Student: The target is an EVE domain-containing protein from Fabeae, with this sequence: MGKEVKRFLLKTEPSEWSWEDQAANGGISKWDGVKNKQAQKYLKSMSINDLCFFYHSGTKARRIVGVVTVVKEWYTDEENDGGAVDVKAVGEMRRAVDLKEMKDLKDFVLLKQPRLSVVPVLDLIWDKICELGGGYYGDGNDDESNPND

The starting design is a 94-residue minibinder: SMAEEIEEFIRMIESAIEAIQRVLAESGLSEESIAALRELVERLERILAEALEVRREVEERGASEELARRLRSLMAQYIAVKQDYRSERNKIRQ

Computed backbone of the complex, before any changes:
């Protein structure tokens, strides 16, 4: 209880990189291509074990579908100026949470700064979103007494 | 089941091909970007052909460890293409 796990949200267009892509083949990927300087600052502030909602952007998606965790802190390489972290799939939301369900959440940074592809998520907002989606697989509340459907 | 997994994988490949072809149909791309995107489609089409063959074998013979290993190899190849595609899209938006 003394360690602080920060929480963020990562945006991706599913036609480019979807949750299914992220979860495939071991579930670890480089998260790069972040162009906005403020979003880069958020990316740079991440620590190992921090949690991120995985958000599908785009007019027909706009929903949180899963959770990833940071497994490698911010780094640069010779080909990318904006830096990267590595993330690993933790689990899918038990029910995807559409943006419409989140529109009334006060202090949800995604709503205030819609141009950013990386934003922080306050603990209270994180908990409310998890309540809306029924939590996610791997959150410590996995109950084997219920089937997946 | 392996049959359900291969069907989902085939749909992922087909969706990726369609998404890239939709980008290729739009104006404003450099010739270098067009060539890179076309190469990615060709790689996905090869992966699709092999995935369809795995599906046929699962339908005829059922699941096996050999077919599962082949599917995992195709998934790794697919992910490599998707990573290259994301990199290419990042260049286009810059």
């Amino acid at each position: 209880m003394g360690k602080e796990v920060k929480r963020f949200l990562l945006k991706t267009e599913p036609s480019e990189w979807s949750w299914e892509d992220q979860a495939a083949n071991g579930g670890i990927s480089k998260w790069d291509g972040v162009k906005n300087k403020q979003a880069q600052k958020y990316l740079k502030s991440m620590s190992i074990n921090d949690l991120c909602f995985f958000y599908h952007s785009g007019t027909k998606a706009r929903r949180i579908v899963g959770v990833v965790t940071v497994v490698k802190e911010w780094y640069t390489d010779e080909e990318n100026d904006g830096g990267a972290v590595d993330v690993k799939a933790v689990g899918e939301m038990r029910r995807a949470v559409d943006l419409k369900e989140m529109k009334d959440l006060k202090d949800f940074v995604l709503l205030k700064q819609p141009r950013l592809s990386v934003v922080p998520v306050l603990d209270l907002i994180w908990d409310k979103i998890c309540e809306l989606g029924g939590g996610y697989y791997g959150d410590g509340n996995d109950d084997e007494s219920n089937p997946n459907d | 089941s392996m049959a359900e997994e291969i069907e989902e994988f085939i749909r992922m490949i087909e969706s990726a091909i369609e998404a890239i072809q939709r980008v290729l149909a739009e104006s404003g791309l450099s010739e270098e970007s067009i060539a890179a995107l076309r190469e990615l489609v060709e790689r996905l089409e090869r992966i699709l052909a092999e995935a369809l063959e795995v599906r046929r074998e699962v339908e005829e013979r059922g699941a096996s460890e050999e077919l599962a290993r082949r599917l995992r190899s195709l998934m790794a190849q697919y992910i490599a293409v998707k990573q290259d595609y994301r990199s290419e899209r990042n260049k286009i938006r810059q």

How does it sit on the target?

Tutor: Mostly along its third helix. Binder Y78 and K82 bond to target D21, with K82 also reaching the backbone of S15 and E16. Binder I79, Q83 and R86 lie against target W17, while Y85, R89 and R93 gather around target E16. From the first helix, M12 rests on target E20. The structures are computed, and every change in binding reflects how a structure prediction model scores the interface, not a measurement. Each mutant is compared with the template, the best design so far.

Student: Binder Y78 hydrogen-bonds to target D21, and R89 forms a salt bridge with target E16. What happens with Y78L and R89A?

Tutor: The mutant is predicted to bind far worse, and the model cannot place it reliably. Neither replacement can bond to a carboxylate, so two polar anchors probably go at once.

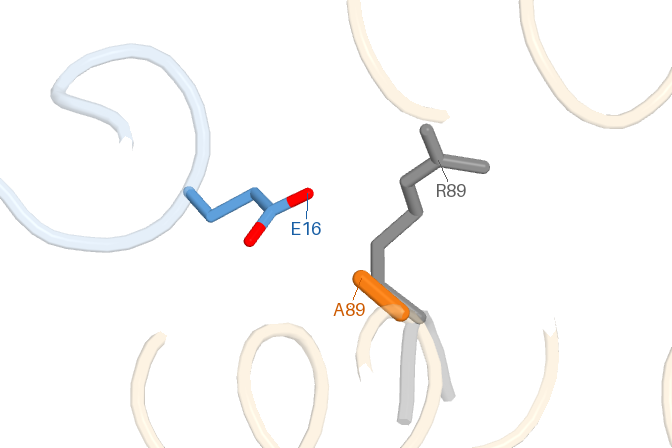
R89A near target E16, with the old side chain gray, the new one orange and target residues blue. Dashes in these pictures mark polar contacts in a single prediction; a bond that most other predictions lack is treated as absent in the text.

Student: What about E8R, E26M and S87Q? Binder E8 grazes target E20, and the other two make no lasting contact.

Tutor: This mutant is superior by the score and becomes the template. R8 and M26 stay clear of the target, while Q87 hydrogen-bonds to target D32. Glutamine's longer reach may help, though the three mutations are not tested separately.

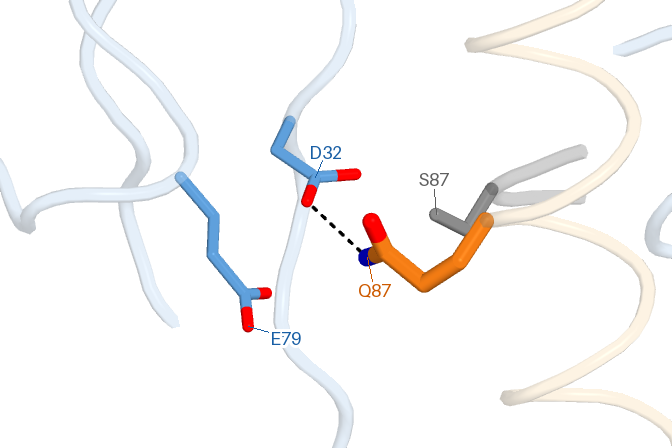
S87Q with target D32 and E79.

Student: And R22F, Y78F and N90L? Binder R22 has no stable contact, Y78 bonds to target D21, and N90 brushes target D32 and G33.

Tutor: Predicted binding is much worse, with no trustworthy pose. Phenylalanine lacks the hydroxyl that bonds to D21, a plausible cost, but the other mutations could also contribute.

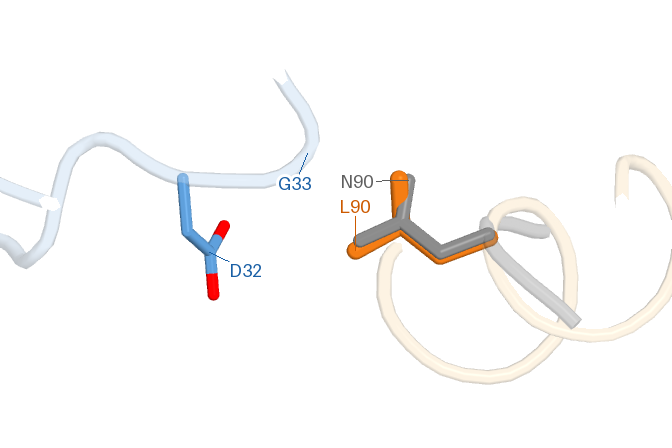
N90L beside target D32 and G33.

Student: Binder M75 rests against target A24. How does M75T do?

Tutor: It is predicted to bind better and is carried forward. T75 only skims target A24 and N25, so added contact does not explain the gain. A smaller side chain may let the helix settle more comfortably.

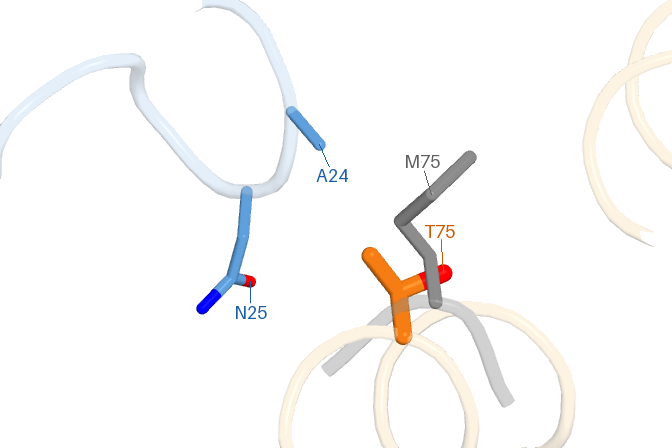
M75T beside target A24 and N25.

Student: Next come R72E, Q83K and N90Y. Binder R72 just reaches target N25, Q83 lies on target W17, and N90 is at the edge of target D32 and G33.

Tutor: The score favors this mutant, making it the new template. Y90 covers D32 and G33 and hydrogen-bonds to D32, including its backbone. K83 stays on W17, and E72 is out of contact. Binder T75 now packs against target A24 and I79 against N25, though K82 loses its bond to the E16 backbone. The tyrosine's grip on the loop is the likeliest benefit, but it is not isolated.

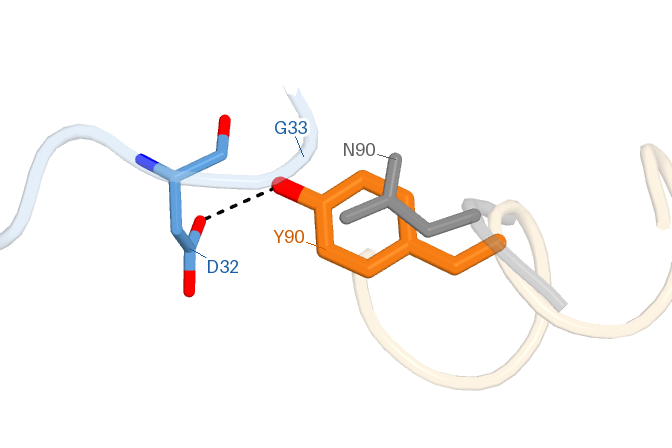
N90Y with target D32 and G33.

Student: What of M12I, I79V and R89M? Binder M12 touches target E20, I79 nestles among target W17, D21, A24 and N25, and R89 pairs with target E16.

Tutor: They give a far inferior score and no dependable placement. Valine may underfill the space at 79, and methionine cannot form a salt bridge.

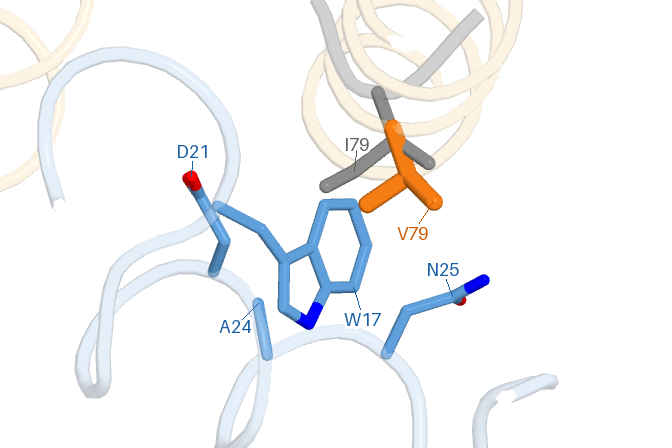
I79V among target W17, D21, A24 and N25.

Student: Take R22W, I79A and Y90R. Binder R22 is near the like charge of target K60, I79 sits by target W17, and Y90 holds target D32 and G33.

Tutor: This one is predicted to bind much worse, and its pose is uncertain. Any relief from repulsion is probably outweighed by losing the bulk of I79 or the ring of Y90.

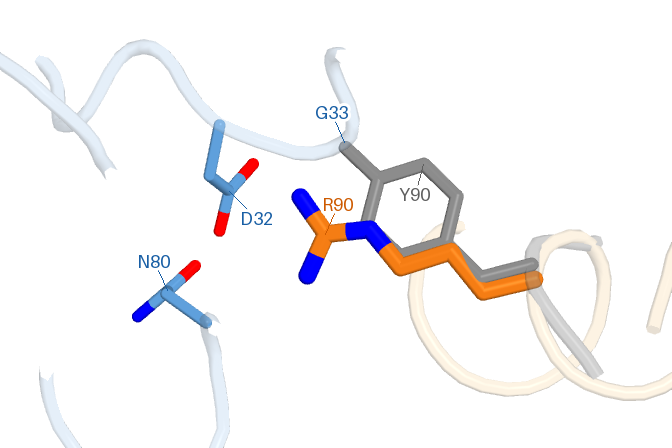
Y90R overlaid on the template's pose, with target D32, G33 and N80.

Student: How about Y78Q, R93N and Q94D? Binder Y78 both packs against and bonds to target D21, R93 pairs with target E16, and Q94 grazes target K35.

Tutor: The score falls a long way. Q78 keeps a hydrogen bond to D21 but loses the packing. N93 gives up E16 for K35, which D94 hardly touches. New bonds from binder K82 to target P14 and from Y90 to target D81 apparently cannot replace the ring and the salt bridge.

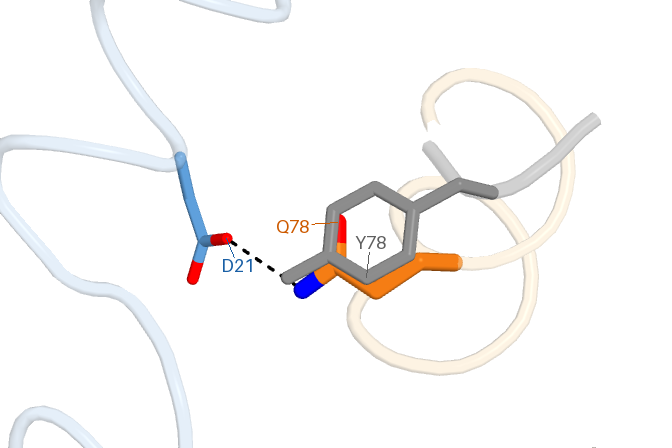
Y78Q with target D21.

Student: Neither binder F9 nor L40 has a steady contact with the target. What do F9L and L40S do?

Tutor: Predicted binding improves, and both enter the template. L9 and S40 also stay off the target, so the contacts offer no explanation. A shift in how the binder's helices pack is one possibility.

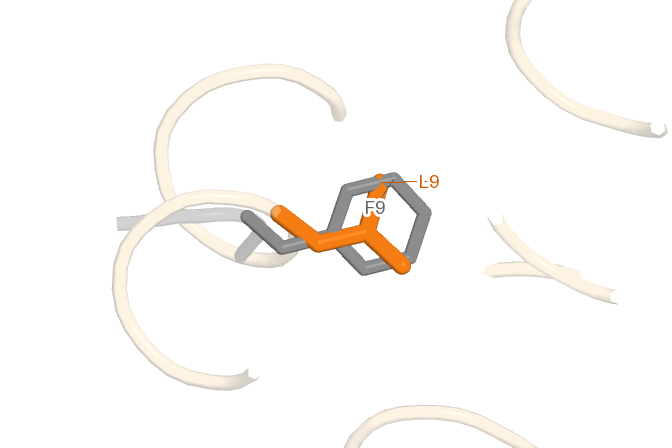
F9L, with no target residue close enough to draw.

Student: Now K82A, R89H and R93H. Binder K82 bonds to target D21 and the S15 backbone, and both arginines pair with target E16.

Tutor: The mutant is far inferior by the score, with no convincing pose. Histidine is shorter and mostly neutral, and alanine is uncharged, so this acidic patch likely loses three salt bridges.

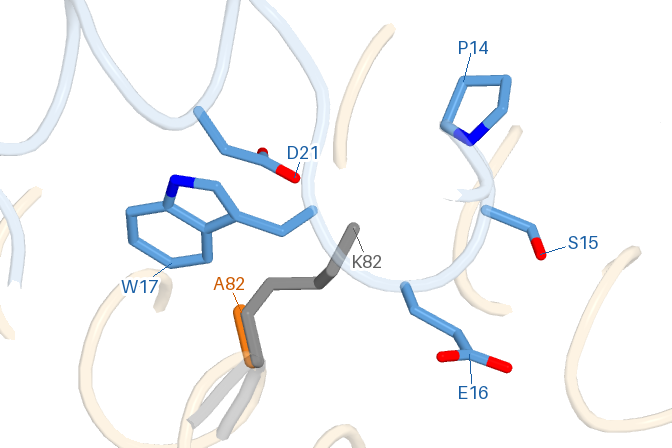
K82A overlaid on the template's pose, with target P14, S15, E16, W17 and D21.

Student: What about Y85R, R89K and Y90R? Binder Y85 and R89 contact target E16. Y90 holds target D32 and G33, and its backbone now bonds to target K35.

Tutor: Binding is predicted to be far worse. K89 preserves the salt bridge, and R90 makes one with D32, but R85 leaves the target and the G33 and K35 contacts vanish. Charge seems a poor substitute for these tyrosines.

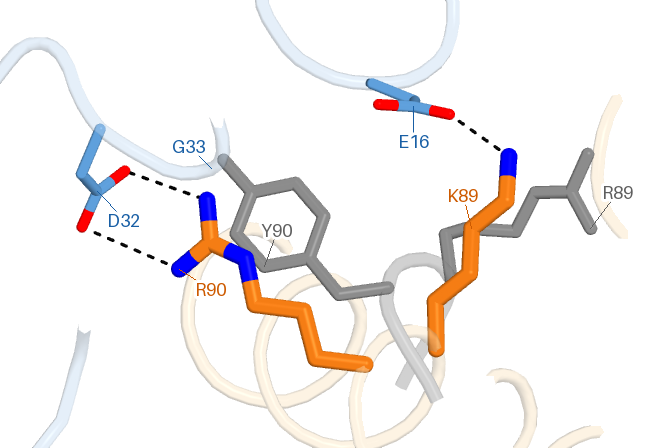
Y90R and R89K with target E16, D32 and G33.

Student: Consider A19F, K83D and Y90P. Binder A19 brushes target S15, K83 lies on target W17, and Y90 covers the target's D32 loop.

Tutor: Together they score much worse, and the binder shifts. F19 meets target E13, S15 and E16, but D83 leaves W17, P90 only grazes G33, and binder I79 loses W17 and D21. Proline may disrupt the helix, while the bulky phenylalanine may nudge the binder aside.

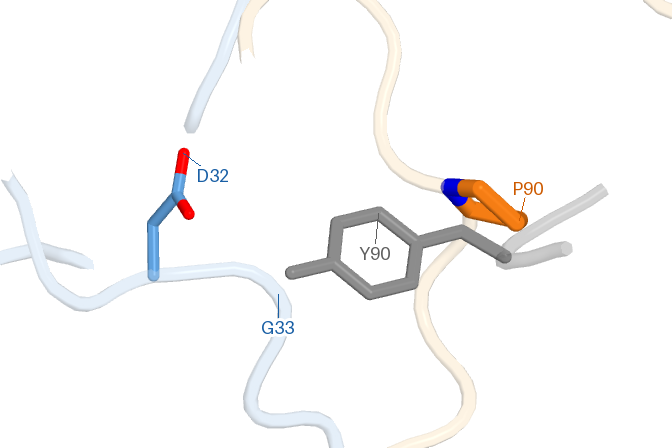
Y90P near target D32 and G33.

Student: Binder Y85 leans on target E16, and R86 on target W17. What follows from Y85R and R86K?

Tutor: A large drop in predicted binding. R85 again has no stable contact, and K86 leaves W17 for target E16 and D32. Binder Y90 turns toward target N80 and D81, and R93 loses its salt bridge. Arginine's flat end may suit the tryptophan better than lysine does, though Y85R could share the blame.

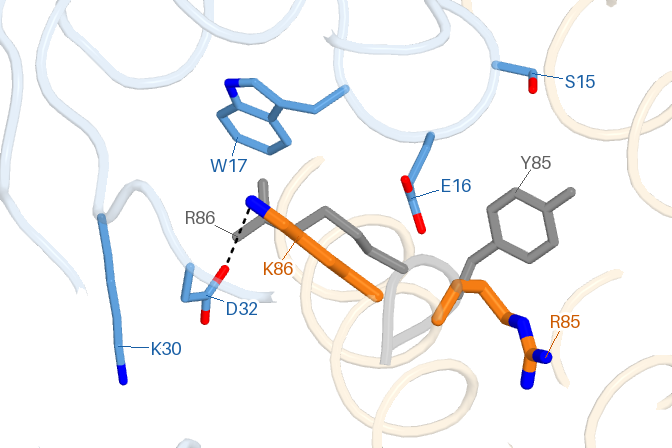
R86K and Y85R with target S15, E16, W17, K30 and D32.

Student: And R86E with R93M, where binder R86 lies on target W17 and R93 pairs with target E16?

Tutor: That mutant is predicted to bind far worse and cannot be positioned with confidence. Glutamate would bring negative charge near target E16 and D32, while methionine removes a salt bridge.

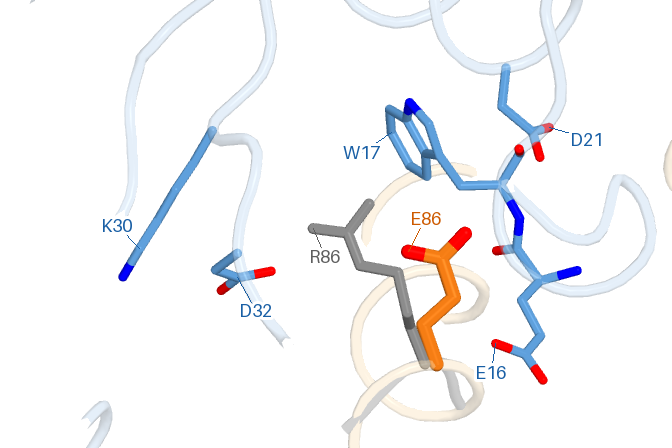
R86E overlaid on the template's pose, with target E16, W17, D21, K30 and D32.

Student: What happens with Q87Y, R89Y and Q94E? Binder Q87 now only skims target D32, R89 pairs with target E16, and Q94 grazes target K35.

Tutor: The result is greatly inferior by the score. Y87 finds no partner, and E94 remains peripheral. Y89 packs against E16 without a salt bridge, and binder Y85 loses that contact. E16 seems to need a positive partner here.

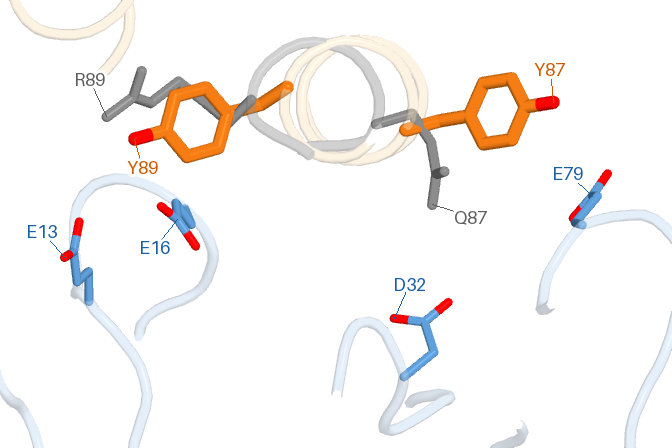
R89Y and Q87Y with target E13, E16, D32 and E79.

Student: How do A19V and Q87R fare? Binder A19 and Q87 lightly touch target S15 and D32, respectively.

Tutor: They are predicted to bind worse. V19 packs against S15 and R87 forms a salt bridge with target E79, but binder Y90 loses its packing and one hydrogen bond at D32. The new contacts may cost a more useful one.

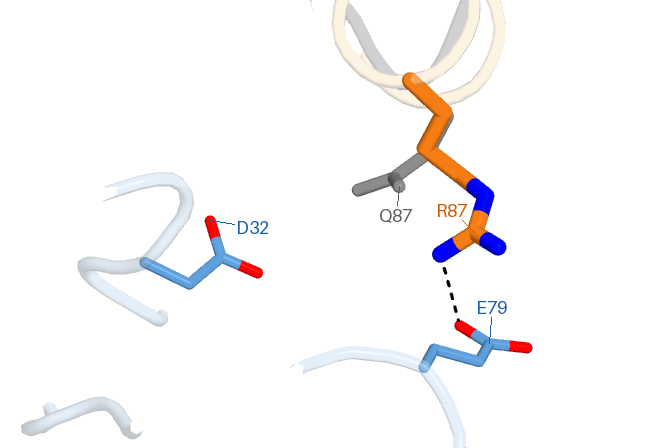
Q87R with target D32 and E79.

Student: Binder I34 and A35, in the second helix, make no lasting target contact. What about I34E and A35R?

Tutor: The score is essentially unchanged, so the template stays. Both new residues remain away from the interface, which probably explains the tolerance. Binder R86 picks up contacts with target E16 and K30, without evident benefit.

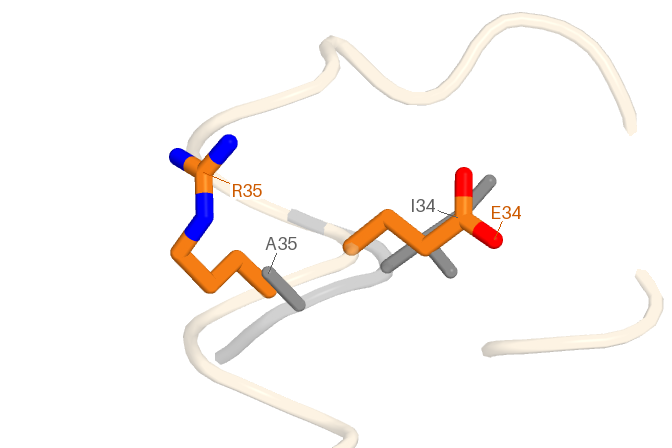
I34E and A35R, with no target residue close enough to draw.

Student: And I79Y with K83V? Binder I79 fits among target W17, D21, A24 and N25, and K83 lies on W17.

Tutor: Predicted binding is far weaker. Both still touch W17, and Y79 keeps N25 and bonds to the backbone of target I28. However, it loses D21 and A24, and binder T75 also leaves A24. Tyrosine may be too large here, though K83V is not ruled out.

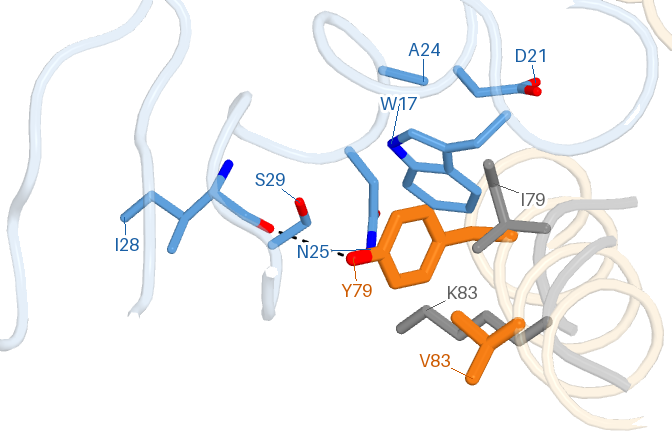
I79Y and K83V with target W17, D21, A24, N25, I28 and S29.

Student: Which design comes out best overall?

Tutor: The one carrying E8R, F9L, E26M, L40S, R72E, M75T, Q83K, S87Q and N90Y. It is predicted to bind far better than the start, and its interface is modelled with confidence. Its sequence is: SMAEEIERLIRMIESAIEAIQRVLAMSGLSEESIAALRESVERLERILAEALEVRREVEERGASEELARRLESLTAQYIAVKKDYRQERYKIRQ

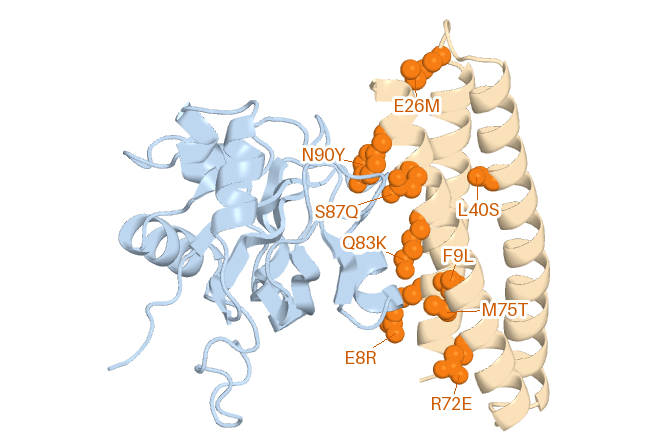
The final complex, with the target pale blue, the binder pale orange and side chains that differ from the start as orange spheres.

Student: So what does this target want from a binder?

Tutor: The predictions favor one helix combining positive charges with close packing, although most mutations come in groups, so individual roles are inferred. Binder K82 pairs with target D21, and R89 and R93 with target E16. Tyrosines at 78, 85 and 90 pack against target D21, E16 and the D32 loop, with those at 78 and 90 also forming hydrogen bonds. Target W17 is best covered by a medium-sized hydrophobic residue at 79 and long side chains such as K83 and R86. Beside target A24, threonine at 75 is favored over methionine.

The predictions argue against removing those positive charges, resizing I79, placing acids at 83 or 86, or trading the tyrosines for arginine or proline. A new contact is not expected to help if it displaces this arrangement.